# Designing a nanobody against Culicoides sonorensis CSON010336

Target, CSON010336 (possibly one domain of the protein): MPSDLEIEEIHNLLSRHRIQIGKDIEAHLLGLLVKKNVLTLDDEEFVSNGLTIDDKCNRLIEIISKNGYDKFQEFCYSIESEFTKLITDLINDGLNCSKLN

Starting nanobody: QVQLVESGGGLVQAGGSLRLSCAASGFTFSDGWTHWYRQAPGKEREWVAAIEGRSGITHYADSVKGRFTISRDNAKNTVYLQMNSLKPEDTAVYYCNVFLVNREFGLANYWGQGTQVTVSA

A model of the two together, with the target as the first chain:
Amino acid sequence: MPSDLEIEEIHNLLSRHRIQIGKDIEAHLLGLLVKKNVLTLDDEEFVSNGLTIDDKCNRLIEIISKNGYDKFQEFCYSIESEFTKLITDLINDGLNCSKLN
Amino acid sequence: QVQLVESGGGLVQAGGSLRLSCAASGFTFSDGWTHWYRQAPGKEREWVAAIEGRSGITHYADSVKGRFTISRDNAKNTVYLQMNSLKPEDTAVYYCNVFLVNREFGLANYWGQGTQVTVSA
Repeated sequence: MPSDLEIEEIHNLLSRHRIQIGKDIEAHLLGLLVKKNVLTLDDEEFVSNGLTIDDKCNRLIEIISKNGYDKFQEFCYSIESEFTKLITDLINDGLNCSKLN
Repeated sequence: QVQLVESGGGLVQAGGSLRLSCAASGFTFSDGWTHWYRQAPGKEREWVAAIEGRSGITHYADSVKGRFTISRDNAKNTVYLQMNSLKPEDTAVYYCNVFLVNREFGLANYWGQGTQVTVSA
């Protein structure tokens, strides 16, 4: 259902912020995402089984990006109240569209 | 096309109040995720407050908690920032931002042109 371009766009954005995502995974990001139904319990287990924090980041990024814009929006809404640094970083990323080309 | 137009800025004495407005066209605020940011001269842009699209849950930076209130009027498709107990440190250009993520808009950030708030001692 999501296009390759849609998936790639989300993947690239999240990958630019992997350091902050890693910090948030160490805090309690995965538990929040399960609570908010962004991840299933199987998803949480898969991410948690990553051997390094970088591997866990890669796994999480793949899960969020592969399901396109709808999943990414759910992710963003779920994290705003508790992971303010991450969401602010995503918003401040260079995707400025106050005008369309 | 998405447009955001801020208004309501001005010059006010410390302790005073202002209400900023962000009127939108091209999308509905309940579908977007709206923020107020501010930027003082020589400083980086700073997040101030946010209102989630569908839920309407609000969030604030520590520096403005208890003094500022973000709200939304869906009938007017407008988001507000009520600023009370203003301090000289609140002097900045205030920007409205919406983050839209869906198939119509893709992964998009839209900003208004900003409105100046100046708080004199």

The site spanned helical target residues E9, I10 and L13, a largely helical stretch from Y69 to N92, and the loop from D93 to S98. Numbering is sequential along each chain, not by an antibody scheme. All structures and binding outcomes were computed, and nothing was measured. Each trial made replacements in the reference, the best nanobody up to that point.

## Trial 1: L107→S and N109→I

In CDR3, L107 packed against target E9, L13 and F72, while N109 hydrogen-bonded to the target backbone at I91, L95 and C97. With both replaced, predicted affinity fell, and the starting design remained the reference. The variant had no reliable pose. Losing either the leucine's bulk or the asparagine's amide could have been responsible.

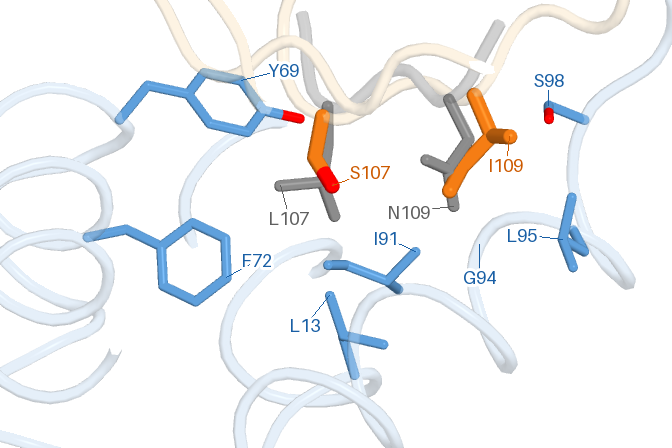
N109→I and L107→S with target L13, F72, I91 and L95; close-ups show old side chains in gray, new in orange and target residues in blue. Each close-up shows one of several predicted models, with close polar atoms joined by dashes; the text goes by what most predictions agree on, which may be fewer bonds.

## Trial 2: N102→Y

N102, in CDR3, only grazed target Y69. Tyrosine scored below the reference and was dropped. The complex could not be modelled with confidence; perhaps the ring crowded this edge of the site.

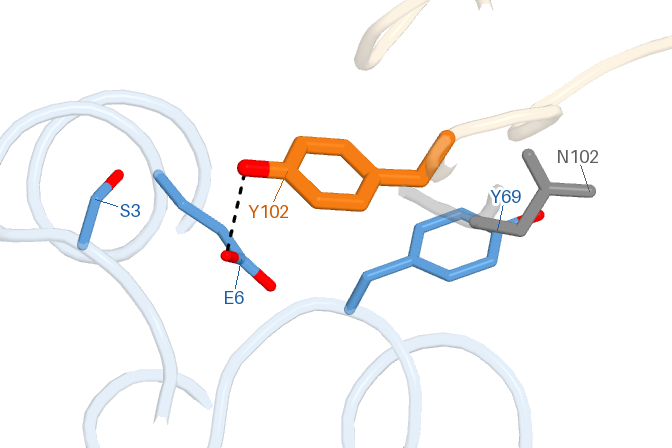
N102→Y with target S3, E6 and Y69.

## Trial 3: L107→D

This time L107, lying against target E9, L13 and F72, was replaced alone. Computed binding went down, and the leucine stayed. No dependable pose emerged, but a carboxylate probably suited neither the hydrophobic patch nor the acidic E9.

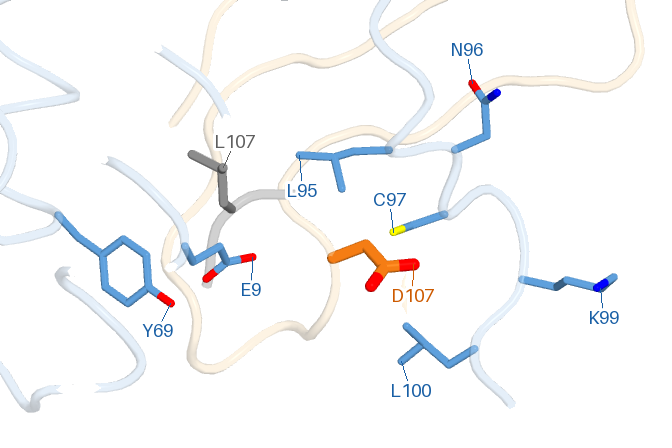
L107→D overlaid on the reference pose, with target E9, Y69 and L95.

## Trial 4: N109→H

N109 made its hydrogen bonds to the backbone of target I91, L95 and C97. Histidine was predicted to bind better and became the reference. It kept a bond to I91 and packed on L95, and as the pose shifted, the nanobody's E52 and R54 gained contacts with target E80. A ring able both to hydrogen-bond and to cover nonpolar surface probably suited this spot.

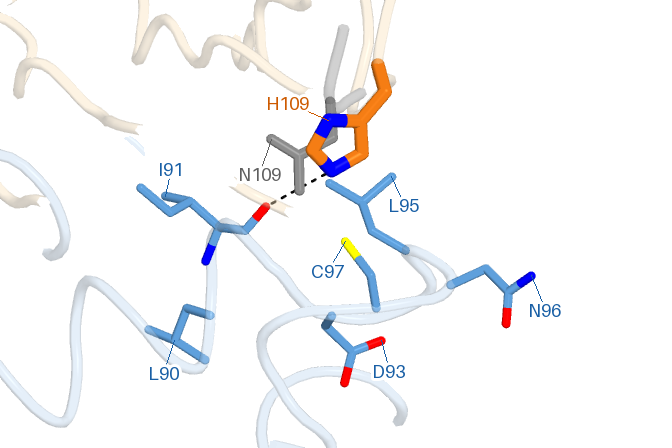
N109→H with target I91, L95 and C97.

## Trial 5: I57→T and H109→W

I57, in CDR2, rested on target S81, and H109 touched target I91 and L95. The pair was predicted to be tolerated, without a gain, so the reference stood. T57 made no consistent contact, while W109 kept the I91 backbone bond and packed on target G94. Tryptophan apparently could do histidine's job, though opposing effects may have cancelled.

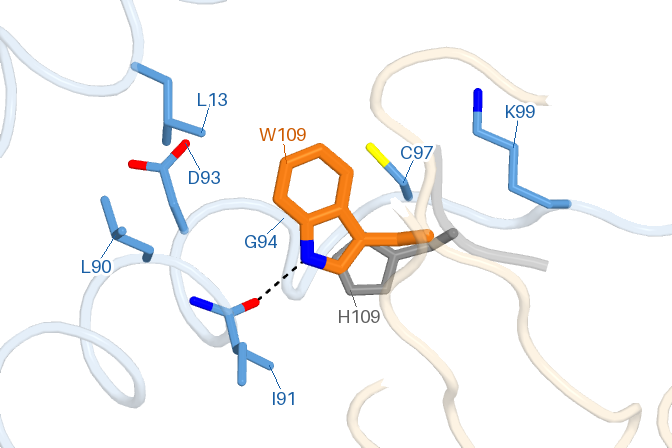
H109→W with target I91, D93 and G94.

## Trial 6: N102→G

N102 now brushed target Y69, D70 and Q73. Predicted affinity rose with glycine, which was carried forward. G102 hardly met Y69, but the nanobody's L107 gained packing on target I10. Given the earlier tyrosine result, a smaller or more flexible residue may have let CDR3 settle more closely.

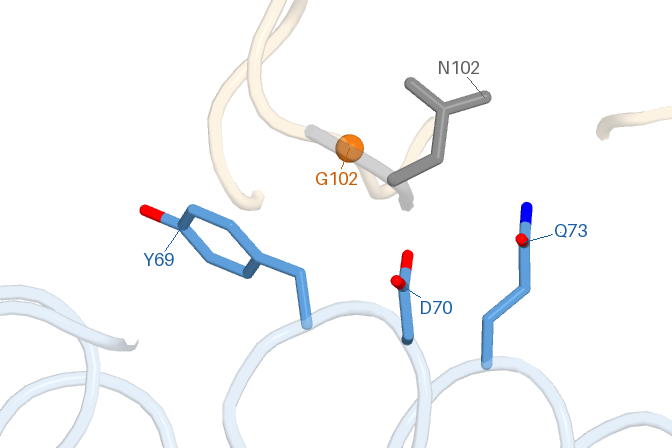
N102→G with target Y69, D70 and Q73.

## Trial 7: W33→Y

W33, in CDR1, packed on target C76, Y77 and I91 and hydrogen-bonded to E80. Tyrosine scored level with the reference and was not adopted. It preserved those contacts and added packing on E80 and I87, suggesting that either aromatic hydrogen-bond donor could serve.

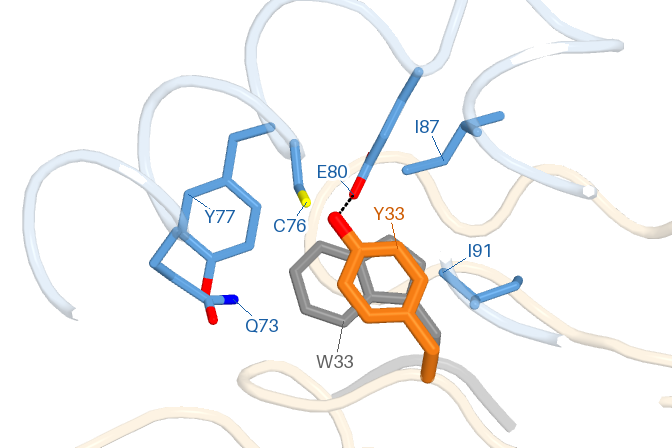
W33→Y with target C76, Y77, E80 and I91.

## Trial 8: V101→N and L107→G

V101, in CDR3, packed on target Y69 and F72 and made a backbone hydrogen bond to Q73. L107 covered target E9, I10, L13, Y69 and F72. Computed binding went down sharply, and the pair was discarded. No credible pose was found, plausibly because two hydrophobic contacts with the same patch vanished at once.

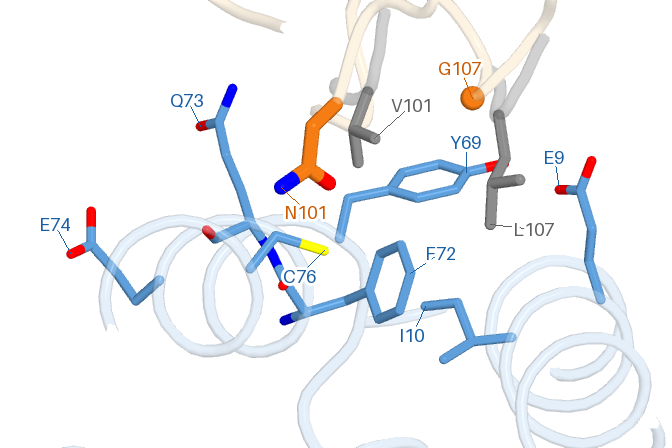
L107→G and V101→N overlaid on the reference pose, with target I10, Y69 and F72.

## Trial 9: H109→N

This replacement restored the original residue where H109 bonded to the backbone of target I91 and packed on L95. It was predicted to bind worse, so histidine stayed. Asparagine only skimmed that region and the pose moved. The nanobody's S55, V101 and L107 lost contacts with target E80, Y69 and L13, respectively, suggesting that the ring helped position the whole interface.

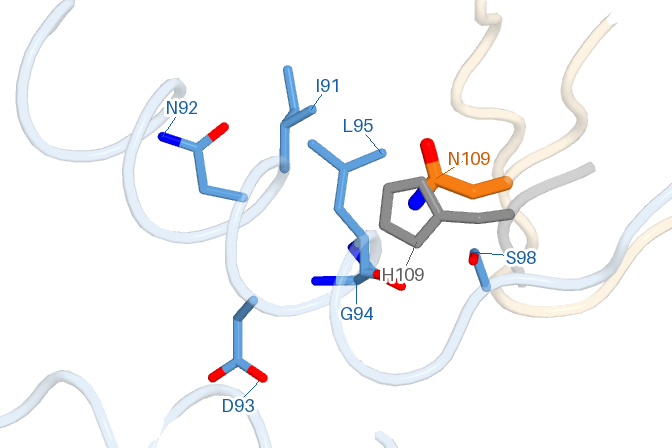
H109→N with target I91, G94 and L95.

## Trial 10: V101→E

V101, seated on target Y69 and F72 beside Q73, was now replaced alone. Glutamate was predicted to be severely damaging and was rejected. The model gave no trustworthy pose; burying a charge against two aromatic rings was probably costly.

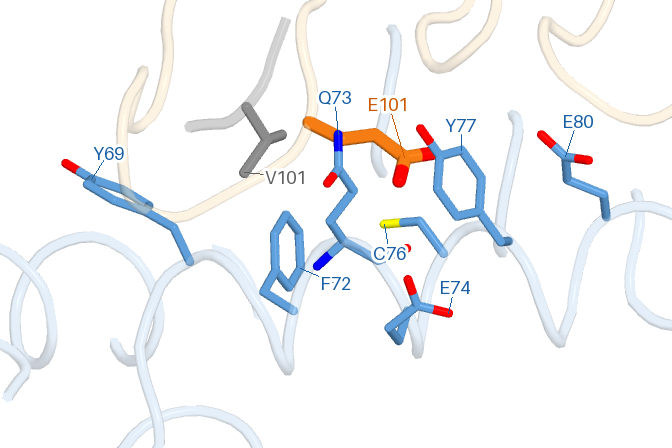
V101→E overlaid on the reference pose, with target Y69, F72 and Q73.

## Trial 11: D31→S and V101→I

D31, in CDR1, made a backbone hydrogen bond to target Y77, and V101 touched target Y69, F72 and Q73. The variant scored above the reference and replaced it. S31 made backbone bonds to both Q73 and Y77, I101 packed on Y69, F72, Q73 and C76, and the nanobody's L107 gained a backbone bond to target E9. Fuller packing, removal of an acid, or both may have helped.

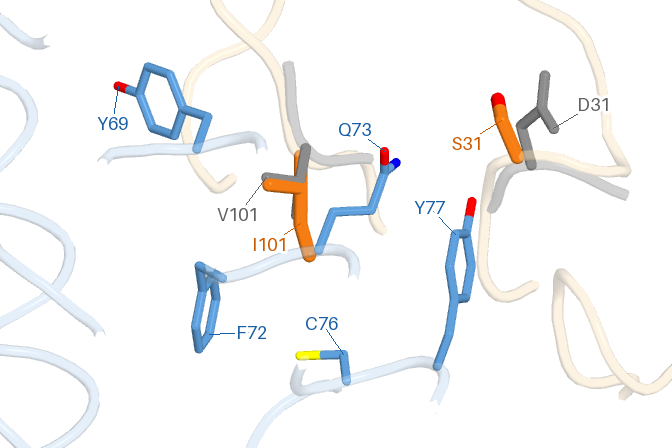
V101→I and D31→S with target F72, Q73, C76 and Y77.

## Trial 12: I101→W

I101 lay against target Y69, F72, Q73 and C76. With tryptophan, predicted affinity fell steeply, and isoleucine was retained. W101 reached all but C76, yet the pose shifted, breaking backbone bonds from the nanobody's S31 to target Y77 and from G53 and R54 to target E80. The indole was likely too large.

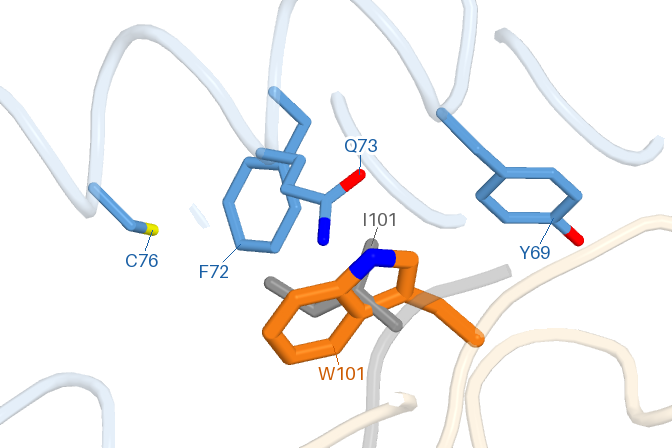
I101→W with target Y69, F72, Q73 and C76.

## Trial 13: W33→Y and E52→A

W33 packed on target C76, Y77, E80, I87 and I91 and hydrogen-bonded to E80, while E52, in CDR2, pressed its negative charge close to that same glutamate. The pair was predicted to be advantageous and became the reference.

Y33 kept the E80 bond and packed on E80, I87 and I91, while A52 scarcely reached E80. The nanobody's H35 gained hydrogen bonds to target I91 and N92, and W47 packed on target T88, although the backbone bonds from S31, G53 and R54 were lost. Since W33→Y had been neutral in an earlier reference, relief of charge repulsion was a plausible cause, but E52→A was never tested alone.

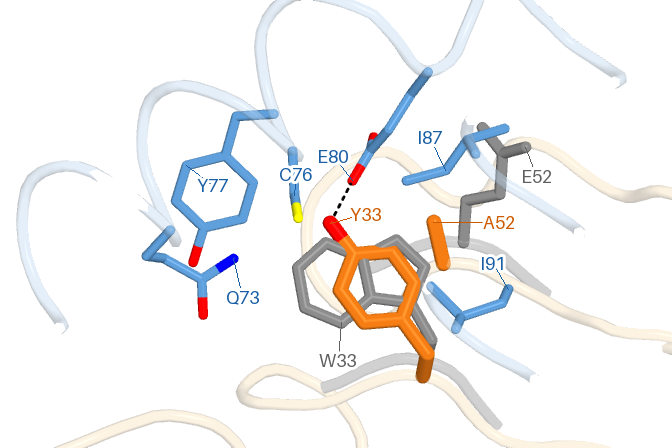
W33→Y and E52→A with target E80, I87 and I91.

## Trial 14: F99→I and I101→H

In CDR3, F99 packed on target I91, and I101 on target Y69, F72 and Q73. Together the replacements scored far below the reference and were dropped. With no reliable pose, the cause stayed unclear: the lost phenyl ring and the more polar residue at 101 were both candidates.

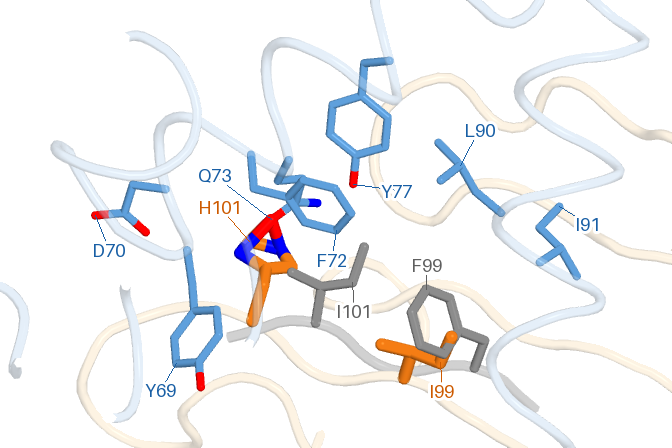
I101→H and F99→I with target Y69, F72 and I91.

## Trial 15: S55→D and F99→M

S55, in CDR2, hydrogen-bonded to target E80, and F99 rested on target I91. Computed binding went down by a wide margin, leaving the reference unchanged. M99 still packed on I91, but D55 put a like charge beside E80. The nanobody's H109 lost a bond to the backbone of target D93, while Y33 and A52 gained some packing. Repulsion was a likely factor, though the methionine may also have contributed.

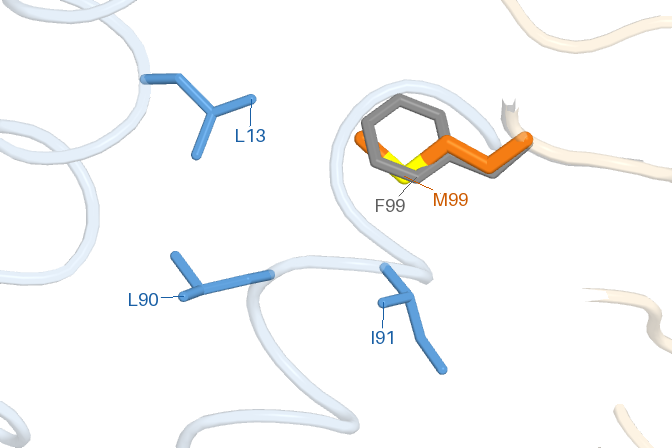
F99→M with target L13, L90 and I91.

## Trial 16: Y33→R and R54→Y

Y33 hydrogen-bonded to target E80 and packed on E80, I87 and I91, while R54, in CDR2, lay on target Y77. The variant was predicted to bind much worse and was not kept. It could not be placed with confidence. Arginine might pair with E80, but perhaps could not replace the ring's packing, and the change at 54 may have mattered too.

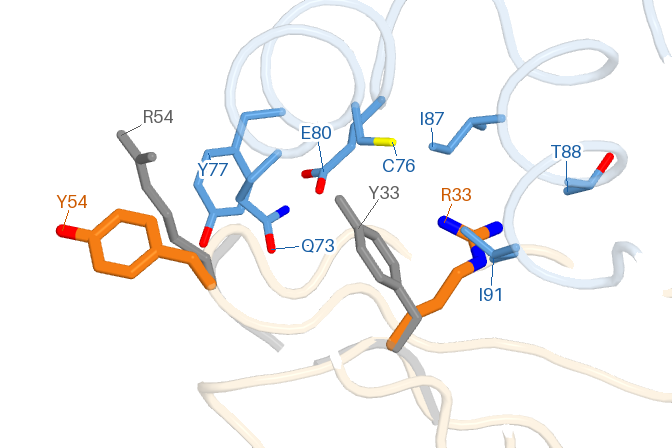
Y33→R and R54→Y overlaid on the reference pose, with target Y77, E80 and I91.

## The final design

The best design came from trial 13 and carried D31→S, W33→Y, E52→A, V101→I, N102→G and N109→H. It had a confidently modelled interface and was predicted to bind far better than the start.

Final nanobody: QVQLVESGGGLVQAGGSLRLSCAASGFTFSSGYTHWYRQAPGKEREWVAAIAGRSGITHYADSVKGRFTISRDNAKNTVYLQMNSLKPEDTAVYYCNVFLIGREFGLAHYWGQGTQVTVSA

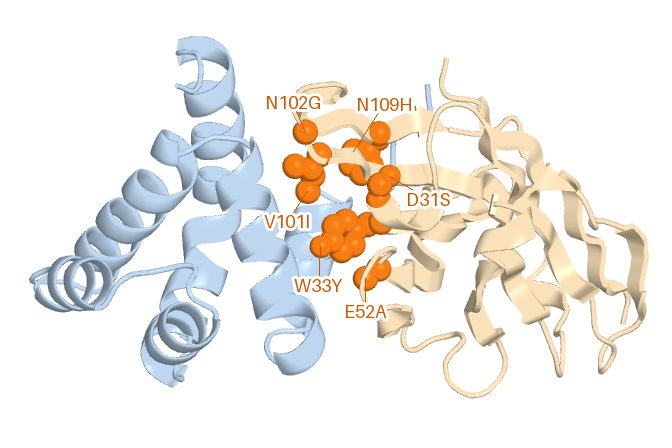
The final complex, with the target in pale blue, the nanobody in pale orange and side chains differing from the start as orange spheres.

## What the target wants from a binder

The predictions favored medium-sized aliphatic side chains on the patch around target I10, L13, Y69 and F72: isoleucine at nanobody position 101 and leucine at 107, with glycine alongside at 102. Acids at 101 or 107, tryptophan at 101 and tyrosine at 102 were disfavored.

Around target I91 and L95, they favored a hydrogen-bonding ring at 109, such as histidine. F99 also packed on I91 and was replaced only in pairs, both predicted to be damaging. The nanobody's H35, Y37, W47, H59 and W111 completed this side of the modelled interface but were never varied.

At target E80, the predictions favored neutral hydrogen-bond donors: an aromatic one at nanobody position 33 and serine at 55. Paired replacements suggested keeping 52 uncharged and avoiding negative charge anywhere beside that glutamate.